# Nanobody mutations against a nucleoside diphosphate kinase regulator

The starting design was a 125-residue nanobody (VHH) that could not be placed reliably on its target, a nucleoside diphosphate kinase regulator from Verrucomicrobiota. Binding was never measured; all structures and outcomes here were computed.

Target, possibly one domain of the protein: MNAADHMELSCVIAALGRLTERGRTELAALRTELERAEIVAPDEVPSDVITMNSRAELVDLDSNERMEFTLVFPREADIEEGRISVLAPLGTAMLGYHVGDEFEWVVPYGRRRLRVAAVRFQPEAALRAAA

Starting nanobody: QVQLQESGGGLVQAGGSLRLSCAASGGFFDALAMGWFRQAPGKEREFVAASDSSGFERYYADSVRGRFTISRDNAKNTVYLEMNSLKPEDTAVYYCAAVLAVLGLSLEPEAYDFWGQGTQVTVSS

Folding the sequences together gives this model.
Amino acid sequence: MNAADHMELSCVIAALGRLTERGRTELAALRTELERAEIVAPDEVPSDVITMNSRAELVDLDSNERMEFTLVFPREADIEEGRISVLAPLGTAMLGYHVGDEFEWVVPYGRRRLRVAAVRFQPEAALRAAA
Amino acid sequence: QVQLQESGGGLVQAGGSLRLSCAASGGFFDALAMGWFRQAPGKEREFVAASDSSGFERYYADSVRGRFTISRDNAKNTVYLEMNSLKPEDTAVYYCAAVLAVLGLSLEPEAYDFWGQGTQVTVSS
Repeated sequence: MNAADHMELSCVIAALGRLTERGRTELAALRTELERAEIVAPDEVPSDVITMNSRAELVDLDSNERMEFTLVFPREADIEEGRISVLAPLGTAMLGYHVGDEFEWVVPYGRRRLRVAAVRFQPEAALRAAA
Repeated sequence: QVQLQESGGGLVQAGGSLRLSCAASGGFFDALAMGWFRQAPGKEREFVAASDSSGFERYYADSVRGRFTISRDNAKNTVYLEMNSLKPEDTAVYYCAAVLAVLGLSLEPEAYDFWGQGTQVTVSS
């Protein structure tokens, strides 16, 4: 994760934690994961990792349905344009995984299981290519 | 502080349509999962529909599936409930509810931290 995105996520999480005690407690786990995340220079981010503003193709492991989403900060979310907030369950789950990784998250009726099929766009990789 | 205000309720004949709106203020709408619940006289508050903060995950009670649609417009800080093919059994006070999305989307009213005051929907036979 690059330093600018790490800072912005930390600020968003801190602001949300002030809304309720339950929210502060649950966000503490996400904040701990962010504090443990390796902050690297943008040119050191692996090109096959889902980062903020990456566009990734996912496969539902139960249905084999393919989906494509861009992982965004909350104010940029728009499902009609395929932009998923990092604070939505899917967005939180997918951040930081590599192509080939499988992950799951809890939904009201059970668990959804997905695999990262591709990272179609990663801002960090695009910047390296343009240089 | 998050405040929710429902609107769009009213009287409608069976088979008719209504669209409820719930305007959120106090910030952070983009991080909220939103739900609609309803309570008929003499009954407990029941789940109607819910949407995660992005709109990707949407859920409906079996009694309204295919007739009701939840949607959200994060630019306007508003969640909607489009109600079609209304039946007398849909008569109730409809409540908008919200919770931080990181806490998980839920079908249970106890999981929601912020509530509107409700809007009456009456469906005449």

Numbering runs sequentially along each chain and follows no antibody scheme. Every mutation was made in the binder, on the running best.

## Round 1: F28L/S53K

The first variant, F28L/S53K, was predicted to be a looser binder than the starting design. It traded a CDR1 aromatic ring for leucine and added a positive charge to CDR2. Neither design had a dependable pose, so contacts could not explain the difference, and the original was kept.

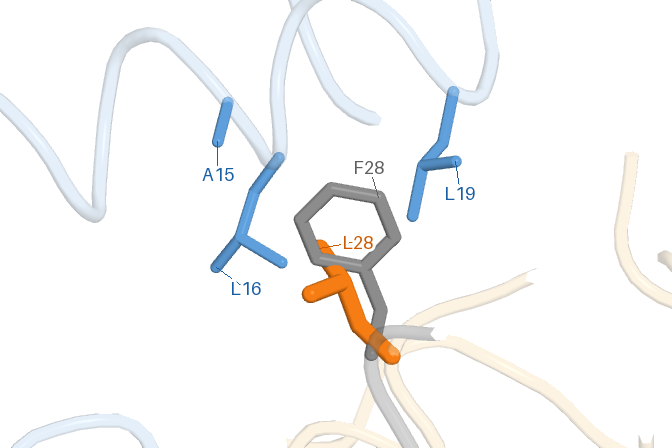
F28L beside target Ala15, Leu16 and Leu19, with the old side chain gray, the new one orange and the target's residues blue. The close-ups each come from a single predicted structure, whose polar contacts are dashed; the description keeps to bonds found in a majority of the models.

## Round 2: D30M/L103T

D30M/L103T in the binder greatly strengthened predicted binding and became the running best. A well-defined pose emerged, with CDR1 Met30 against target Pro74. In CDR3, Thr103 rested on the target's helical Glu26 and hydrogen-bonded to it through both backbone and side chain. Leucine has no hydroxyl to offer a carboxylate, which may explain the gain, although the mutations were not tested separately.

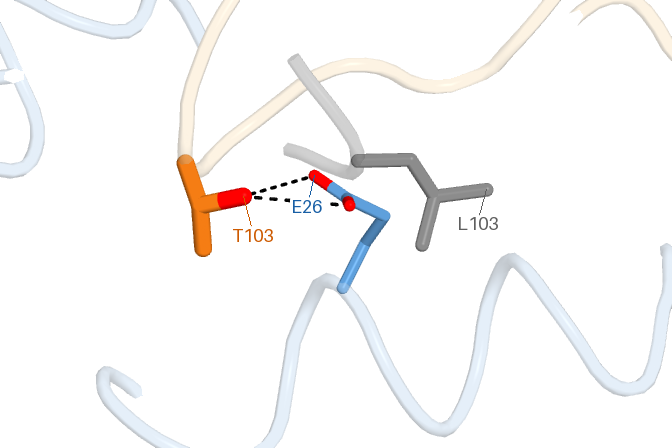
L103T beside target Glu26, with the old binder laid onto the new pose.

## Round 3: S54L/L105T/F114V

With S54L/L105T/F114V, the binder was expected to bind far less tightly. Its pose became uncertain. Previously, CDR2 Ser54 had lain against target Ile84 and hydrogen-bonded to the backbone of target Ser85, a bond leucine's side chain cannot make. In CDR3, Phe114 had covered target Thr20, while Leu105 only grazed target Pro89, Val106 and Pro108. Any of these changes could have contributed.

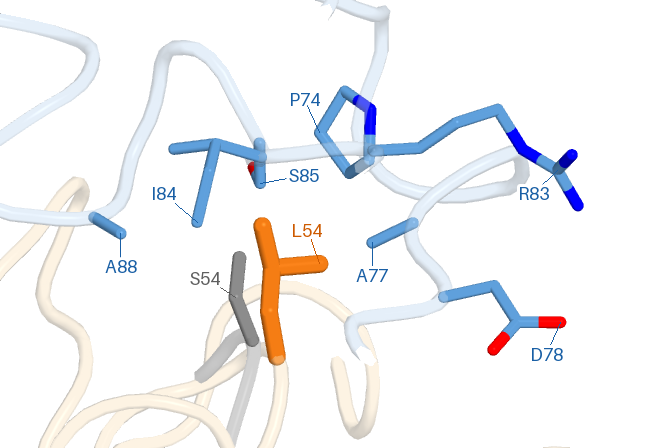
S54L laid onto the earlier pose, near target Pro74, Ile84, Ser85 and Ala88.

## Round 4: G104T/A111S

Our model estimated that G104T/A111S left binding about the same, so neither was kept. Binder Thr104, like the glycine, only brushed target Glu26, Pro89 and Val106. Binder Ser111 gained a backbone hydrogen bond to target Arg22, and binder Val102 one to target Thr92, but binder Thr103 lost its packing against Glu26. Gains and losses may have cancelled.

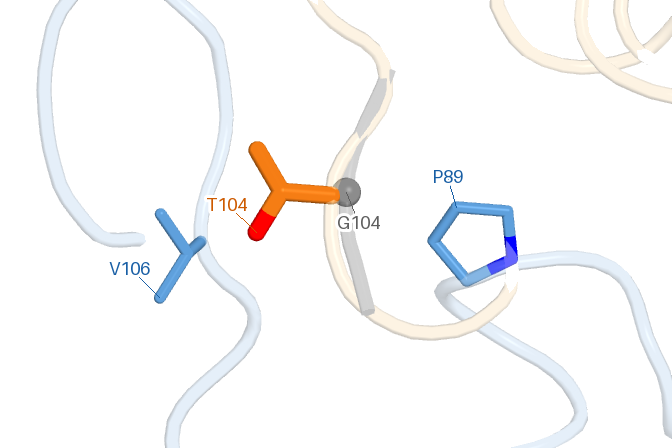
G104T beside target Pro89 and Val106.

## Round 5: E57W/L100Q

When E57W/L100Q was applied, contact with the target was predicted to weaken sharply. No reliable placement remained. CDR2 Glu57 had leaned on target Trp105 and hydrogen-bonded to it, and CDR3 Leu100 had nestled among target Leu16, Gly23 and Leu27. Glutamine probably suited that nonpolar helical surface poorly, and tryptophan could not replace glutamate as a hydrogen-bond acceptor.

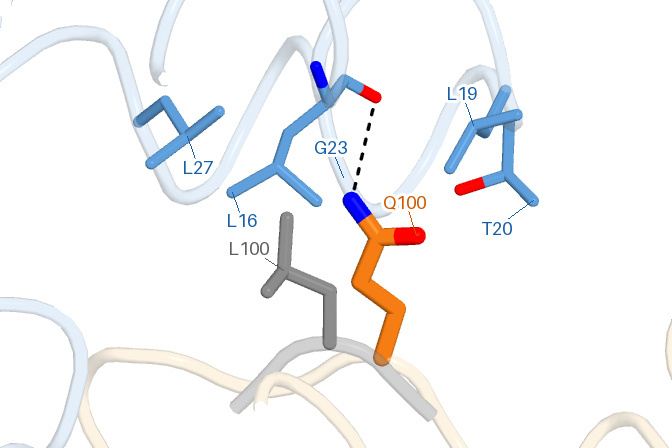
L100Q among target Leu16, Leu19, Thr20, Gly23 and Leu27.

## Round 6: S53D/L105M

Next came S53D/L105M, modelled as a much looser binder than the running best. The pose was no longer trustworthy, although both original residues had been peripheral: binder Ser53 skimmed target Ser85, Leu87 and Ala88, and binder Leu105 made only glancing contact. A charge near that largely nonpolar loop may have been costly, but the contacts gave no clear explanation.

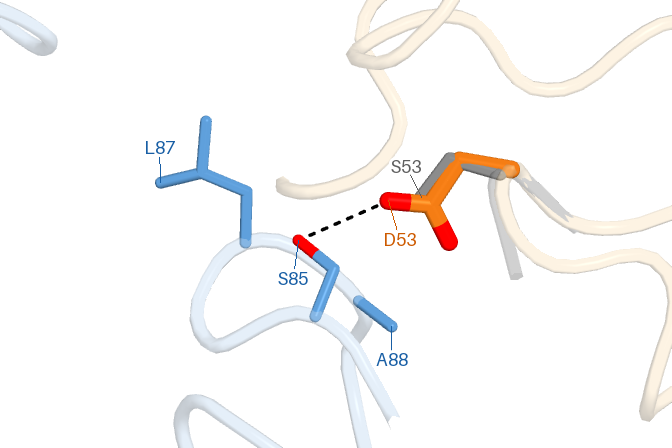
S53D near target Ser85, Leu87 and Ala88.

## Round 7: S54V/Y59F/G104P

S54V/Y59F/G104P in the binder greatly weakened predicted binding. Packing actually spread: binder Val54 met target Ile79, Ile84, Ser85 and Ala88, and binder Phe59 reached target Tyr109 as well as Pro108. However, position 54 lost its hydrogen bond, and binder Val102 and Thr103 lost their backbone bonds to target Glu26, with Val102 also leaving target Thr92. The rigid proline may have distorted CDR3, and extra nonpolar contact apparently did not compensate.

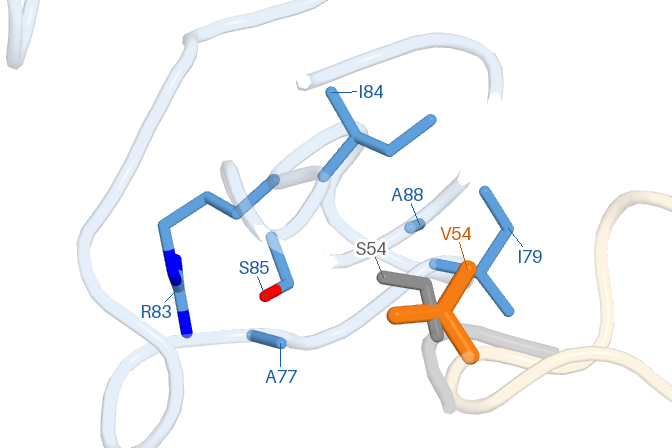
S54V near target Ile79, Ile84, Ser85 and Ala88.

## Round 8: M30D/L100I/E108R

With M30D/L100I/E108R, the binder was expected to bind more tightly, and all three mutations were carried forward. The restored binder Asp30 kept target Pro74, added Arg75 and hydrogen-bonded to that arginine's backbone. Binder Ile100 retained target Leu16 and Gly23 but gave up Leu27, while binder Val102 gained target Leu87. Binder position 108 had no lasting contact before or after.

The new hydrogen bond was a plausible, unisolated source of the gain. Because the pose survived without Met30, Thr103 looked the likelier cause of the round 2 improvement.

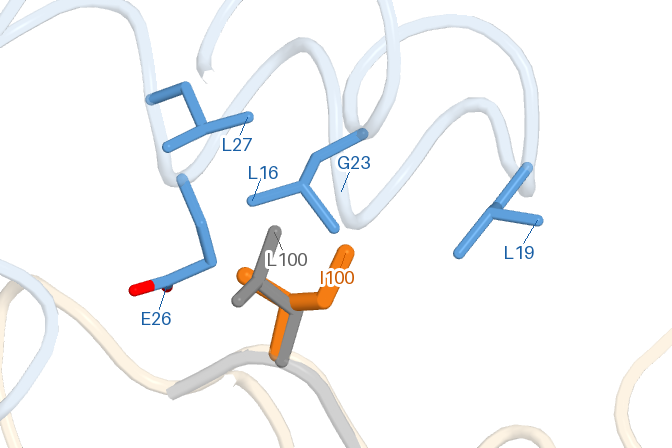
L100I among target Leu16, Leu19, Gly23, Glu26 and Leu27.

## Round 9: F56Y/G104T/A111S

Our model estimated that F56Y/G104T/A111S made little difference to binding, and the running best stood. In CDR2, Tyr56 occupied the same hydrophobic patch as phenylalanine, formed by target Phe69, Ile79, Ile84, Leu90 and Trp105. Binder Thr104 gained a hydrogen bond to the backbone of target Val106, and binder Val102 swapped packing for a backbone bond at target Thr92. Against that, binder Glu57 lost its bond to Trp105, and binder Thr103 its packing against target Glu26.

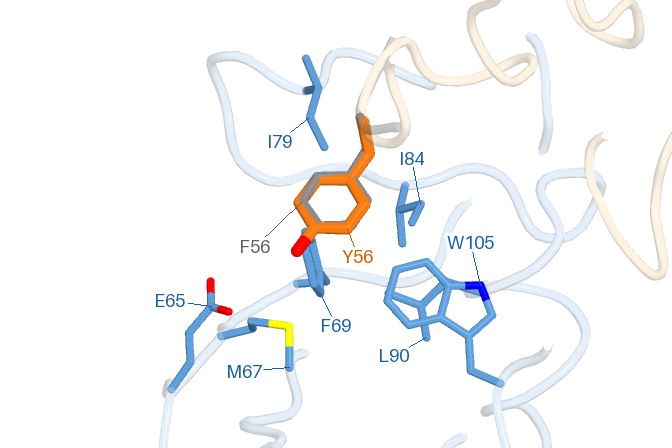
F56Y among target Phe69, Ile79, Ile84, Leu90 and Trp105.

## Round 10: S54H/F56E

When S54H/F56E was applied, binding was predicted to fall steeply. The nanobody no longer had a definite position. Glutamate replaced the binder's Phe56 ring with a charge, probably expensive to bury among hydrophobic side chains, and histidine may have been unable to reproduce serine's bond to the backbone of target Ser85.

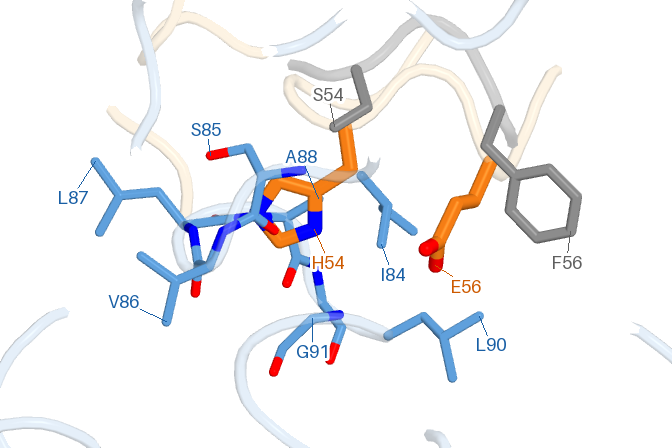
S54H/F56E laid onto the earlier pose, beside the target stretch from Ile84 to Gly91.

## Round 11: S53W/F56M

The variant under evaluation, S53W/F56M, was computed to be a far looser binder than the running best. Its placement was unresolved. Methionine kept binder position 56 nonpolar but lacked a flat ring to set against target Phe69 and Trp105. Tryptophan might also have crowded the target's Leu87 and Ala88, which binder Ser53 had just reached.

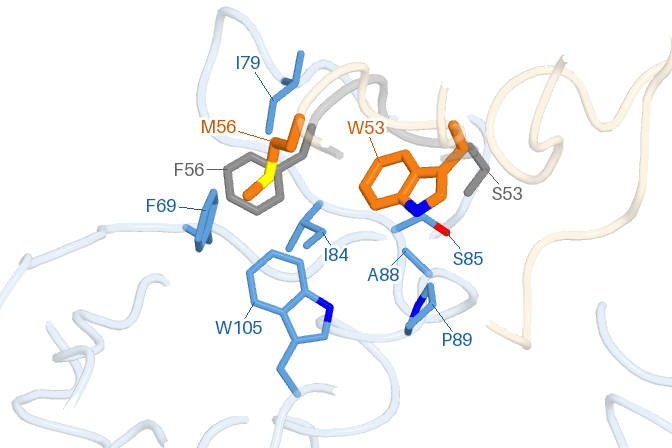
S53W/F56M near target Phe69, Ile84, Ser85, Ala88 and Trp105.

## Round 12: S54Y/V102T/F114T

S54Y/V102T/F114T in the binder sharply reduced predicted binding. No convincing pose was found. Binder Val102 had sat against target Glu26, Leu87 and Thr92, where the similarly shaped threonine may have been too polar. The variant also gave up binder Ser54 and the Phe114 ring over target Thr20, so the cause could not be singled out.

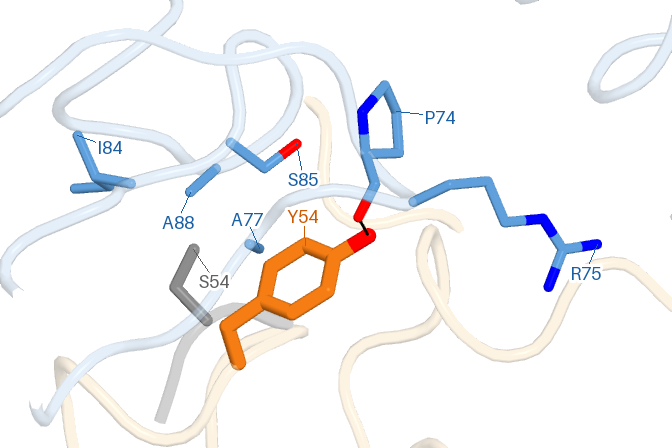
S54Y near target Pro74, Arg75, Ile84 and Ser85.

## Round 13: V102K/L107I

With V102K/L107I, the binder was expected to bind much less tightly. The pose became doubtful despite the prospect of pairing lysine with target Glu26. Binder Val102 had bonded to that glutamate through its backbone, and its side chain probably needed to stay nonpolar beside target Leu87. Isoleucine's different branching may also have spoiled the fit of binder Leu107 against target Pro108 and Tyr109.

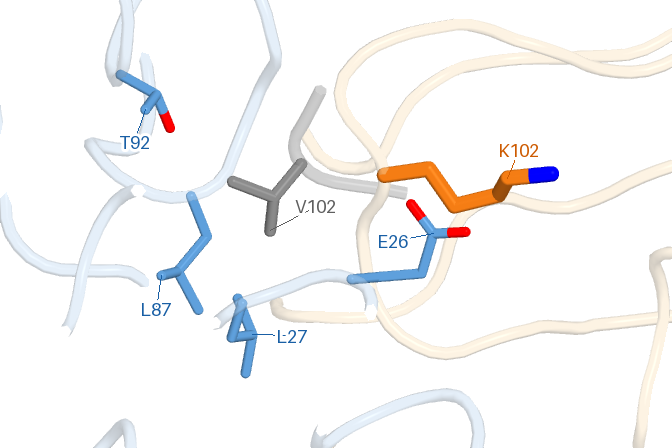
V102K among target Glu26, Leu27, Leu87 and Thr92.

## Round 14: S54G/D113N

Our model estimated that S54G/D113N greatly diminished binding. These small changes left no reliable pose. CDR3 Asp113 had formed a salt bridge with target Arg22 and a hydrogen bond to target Thr20, and neutral asparagine cannot sustain a salt bridge. Glycine removed the hydroxyl at binder position 54, hinting that smallness alone was not enough there.

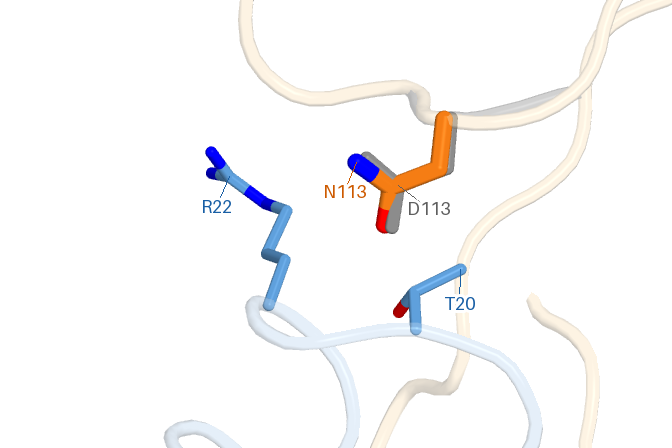
D113N beside target Thr20 and Arg22.

## Round 15: D30Y/F56L/L107K

When D30Y/F56L/L107K was applied, the interface was predicted to weaken greatly. Binder Leu56 kept target Phe69, Ile79 and Trp105 but fell short of Ile84 and Leu90, and binder Lys107 let go of target Pro108 and Tyr109. Binder Tyr30 still touched target Pro74 and Arg75 but made no hydrogen bond, and binder Ser54 lost its bond to target Ser85. New packing elsewhere, against target Leu19, Arg22 and Pro89, apparently could not offset this.

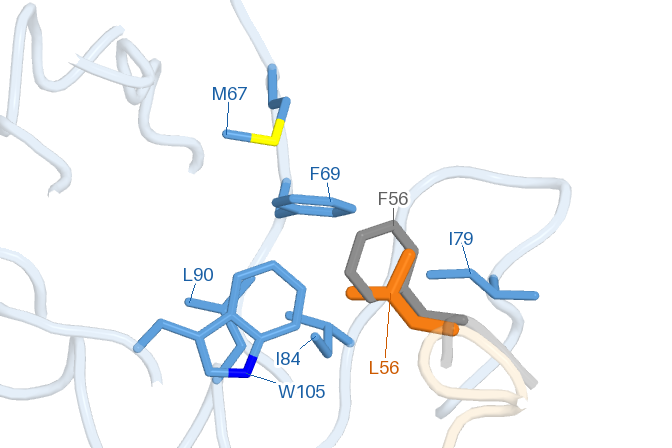
F56L among target Phe69, Ile79, Ile84, Leu90 and Trp105.

## Round 16: F56E/Y112L

Evaluation of F56E/Y112L gave a far looser predicted binder than the running best. The complex could not be modelled with confidence. Binder Tyr112 had only grazed target Arg22, so the carboxylate aimed at the hydrophobic patch was the likelier cause, though the tyrosine could have been supporting CDR3.

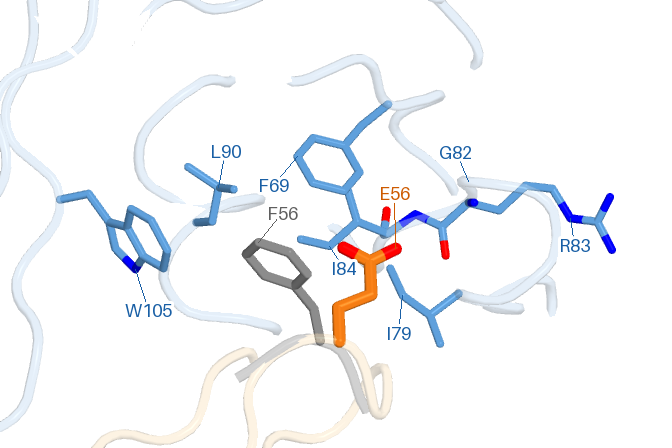
F56E laid onto the earlier pose, among target Phe69, Ile79, Ile84, Leu90 and Trp105.

## Round 17: E57I/V99Y

E57I/V99Y in the binder weakened predicted binding by a wide margin. Binder Ile57 lay against target Pro89 and Trp105 but could not hydrogen-bond to the indole. Binder Tyr99 pressed on target Arg22, which valine had hardly reached, and binder Ala111 gained a backbone bond to that arginine, while binder Val102 lost target Leu87. The bond to Trp105 had also vanished in round 9 at no net cost, so the contacts did not fully explain the drop.

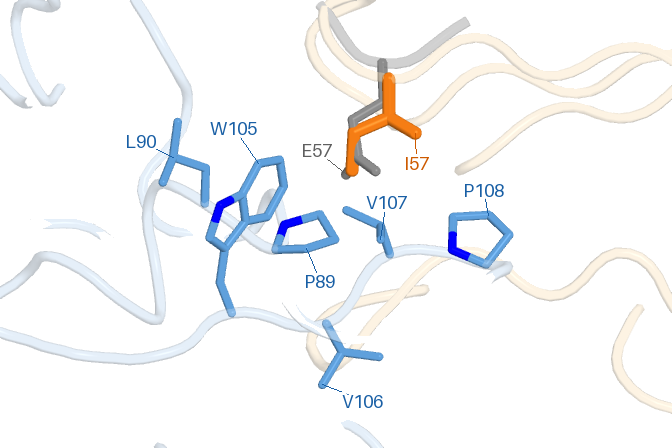
E57I near target Pro89, Leu90 and Trp105.

## Round 18: S54D/Y112G/D113R

With S54D/Y112G/D113R, the binder was expected to bind far more weakly. Its position on the target was again uncertain. Arginine at binder position 113 replaced the salt bridge with a probable repulsion from target Arg22. The loss of binder Ser54, and glycine's added flexibility in CDR3, may have compounded this.

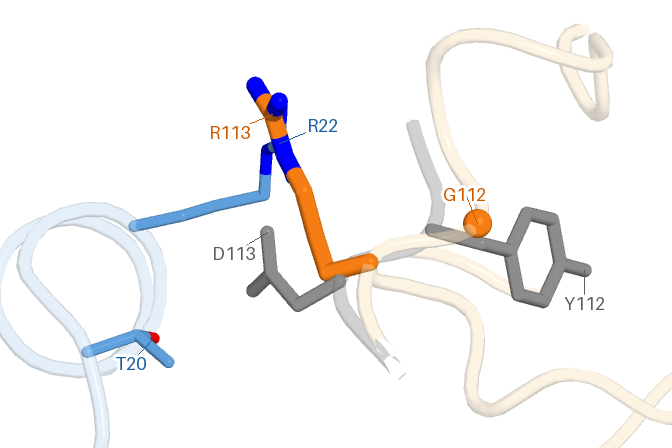
Y112G/D113R laid onto the earlier pose, beside target Thr20 and Arg22.

## The final design

The overall best came from round 8 and differed from the start by L100I/L103T/E108R. It had a confidently modelled interface and far stronger predicted binding.

Final nanobody: QVQLQESGGGLVQAGGSLRLSCAASGGFFDALAMGWFRQAPGKEREFVAASDSSGFERYYADSVRGRFTISRDNAKNTVYLEMNSLKPEDTAVYYCAAVIAVTGLSLRPEAYDFWGQGTQVTVSS

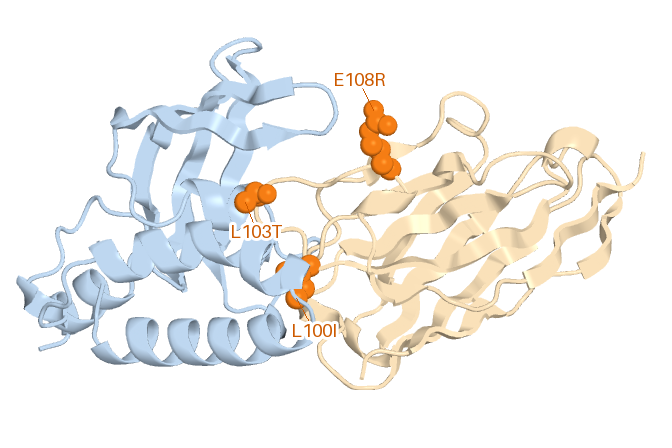
The whole final complex, with the target pale blue, the binder pale orange and side chains that differ from the start as orange spheres.

## What the predictions favored

Mutations always came in groups, so these preferences are inferences.

In CDR2, the predictions favored an aromatic ring at position 56, phenylalanine or tyrosine, against target Phe69, Ile79, Ile84, Leu90 and Trp105. Position 54 suited serine, bonded to the backbone of target Ser85; every variant replacing it fared far worse. Binder Glu57 and Tyr59 met target Trp105 and Pro108, respectively.

In CDR3, they favored a hydroxyl at position 103 for target Glu26 and an acid at 113 for target Arg22 and Thr20. Nonpolar side chains suited the other main contacts: leucine or isoleucine at 100 for target Leu16 and Gly23, valine at 102 for Leu87 and Thr92, leucine at 107 for Pro108 and Tyr109, and phenylalanine at 114 for Thr20.

In CDR1, Phe28 covered target Ala15, Leu16 and Leu19, while aspartate at 30 supplied a hydrogen bond to the backbone of target Arg75.

The predictions argued against polar or charged side chains on the nonpolar patches, losing the ring at binder position 56, and neutralizing or reversing binder Asp113. Proline at binder position 104 was suspect, although threonine was tolerated. Added packing did not rescue variants that gave up the established hydrogen bonds.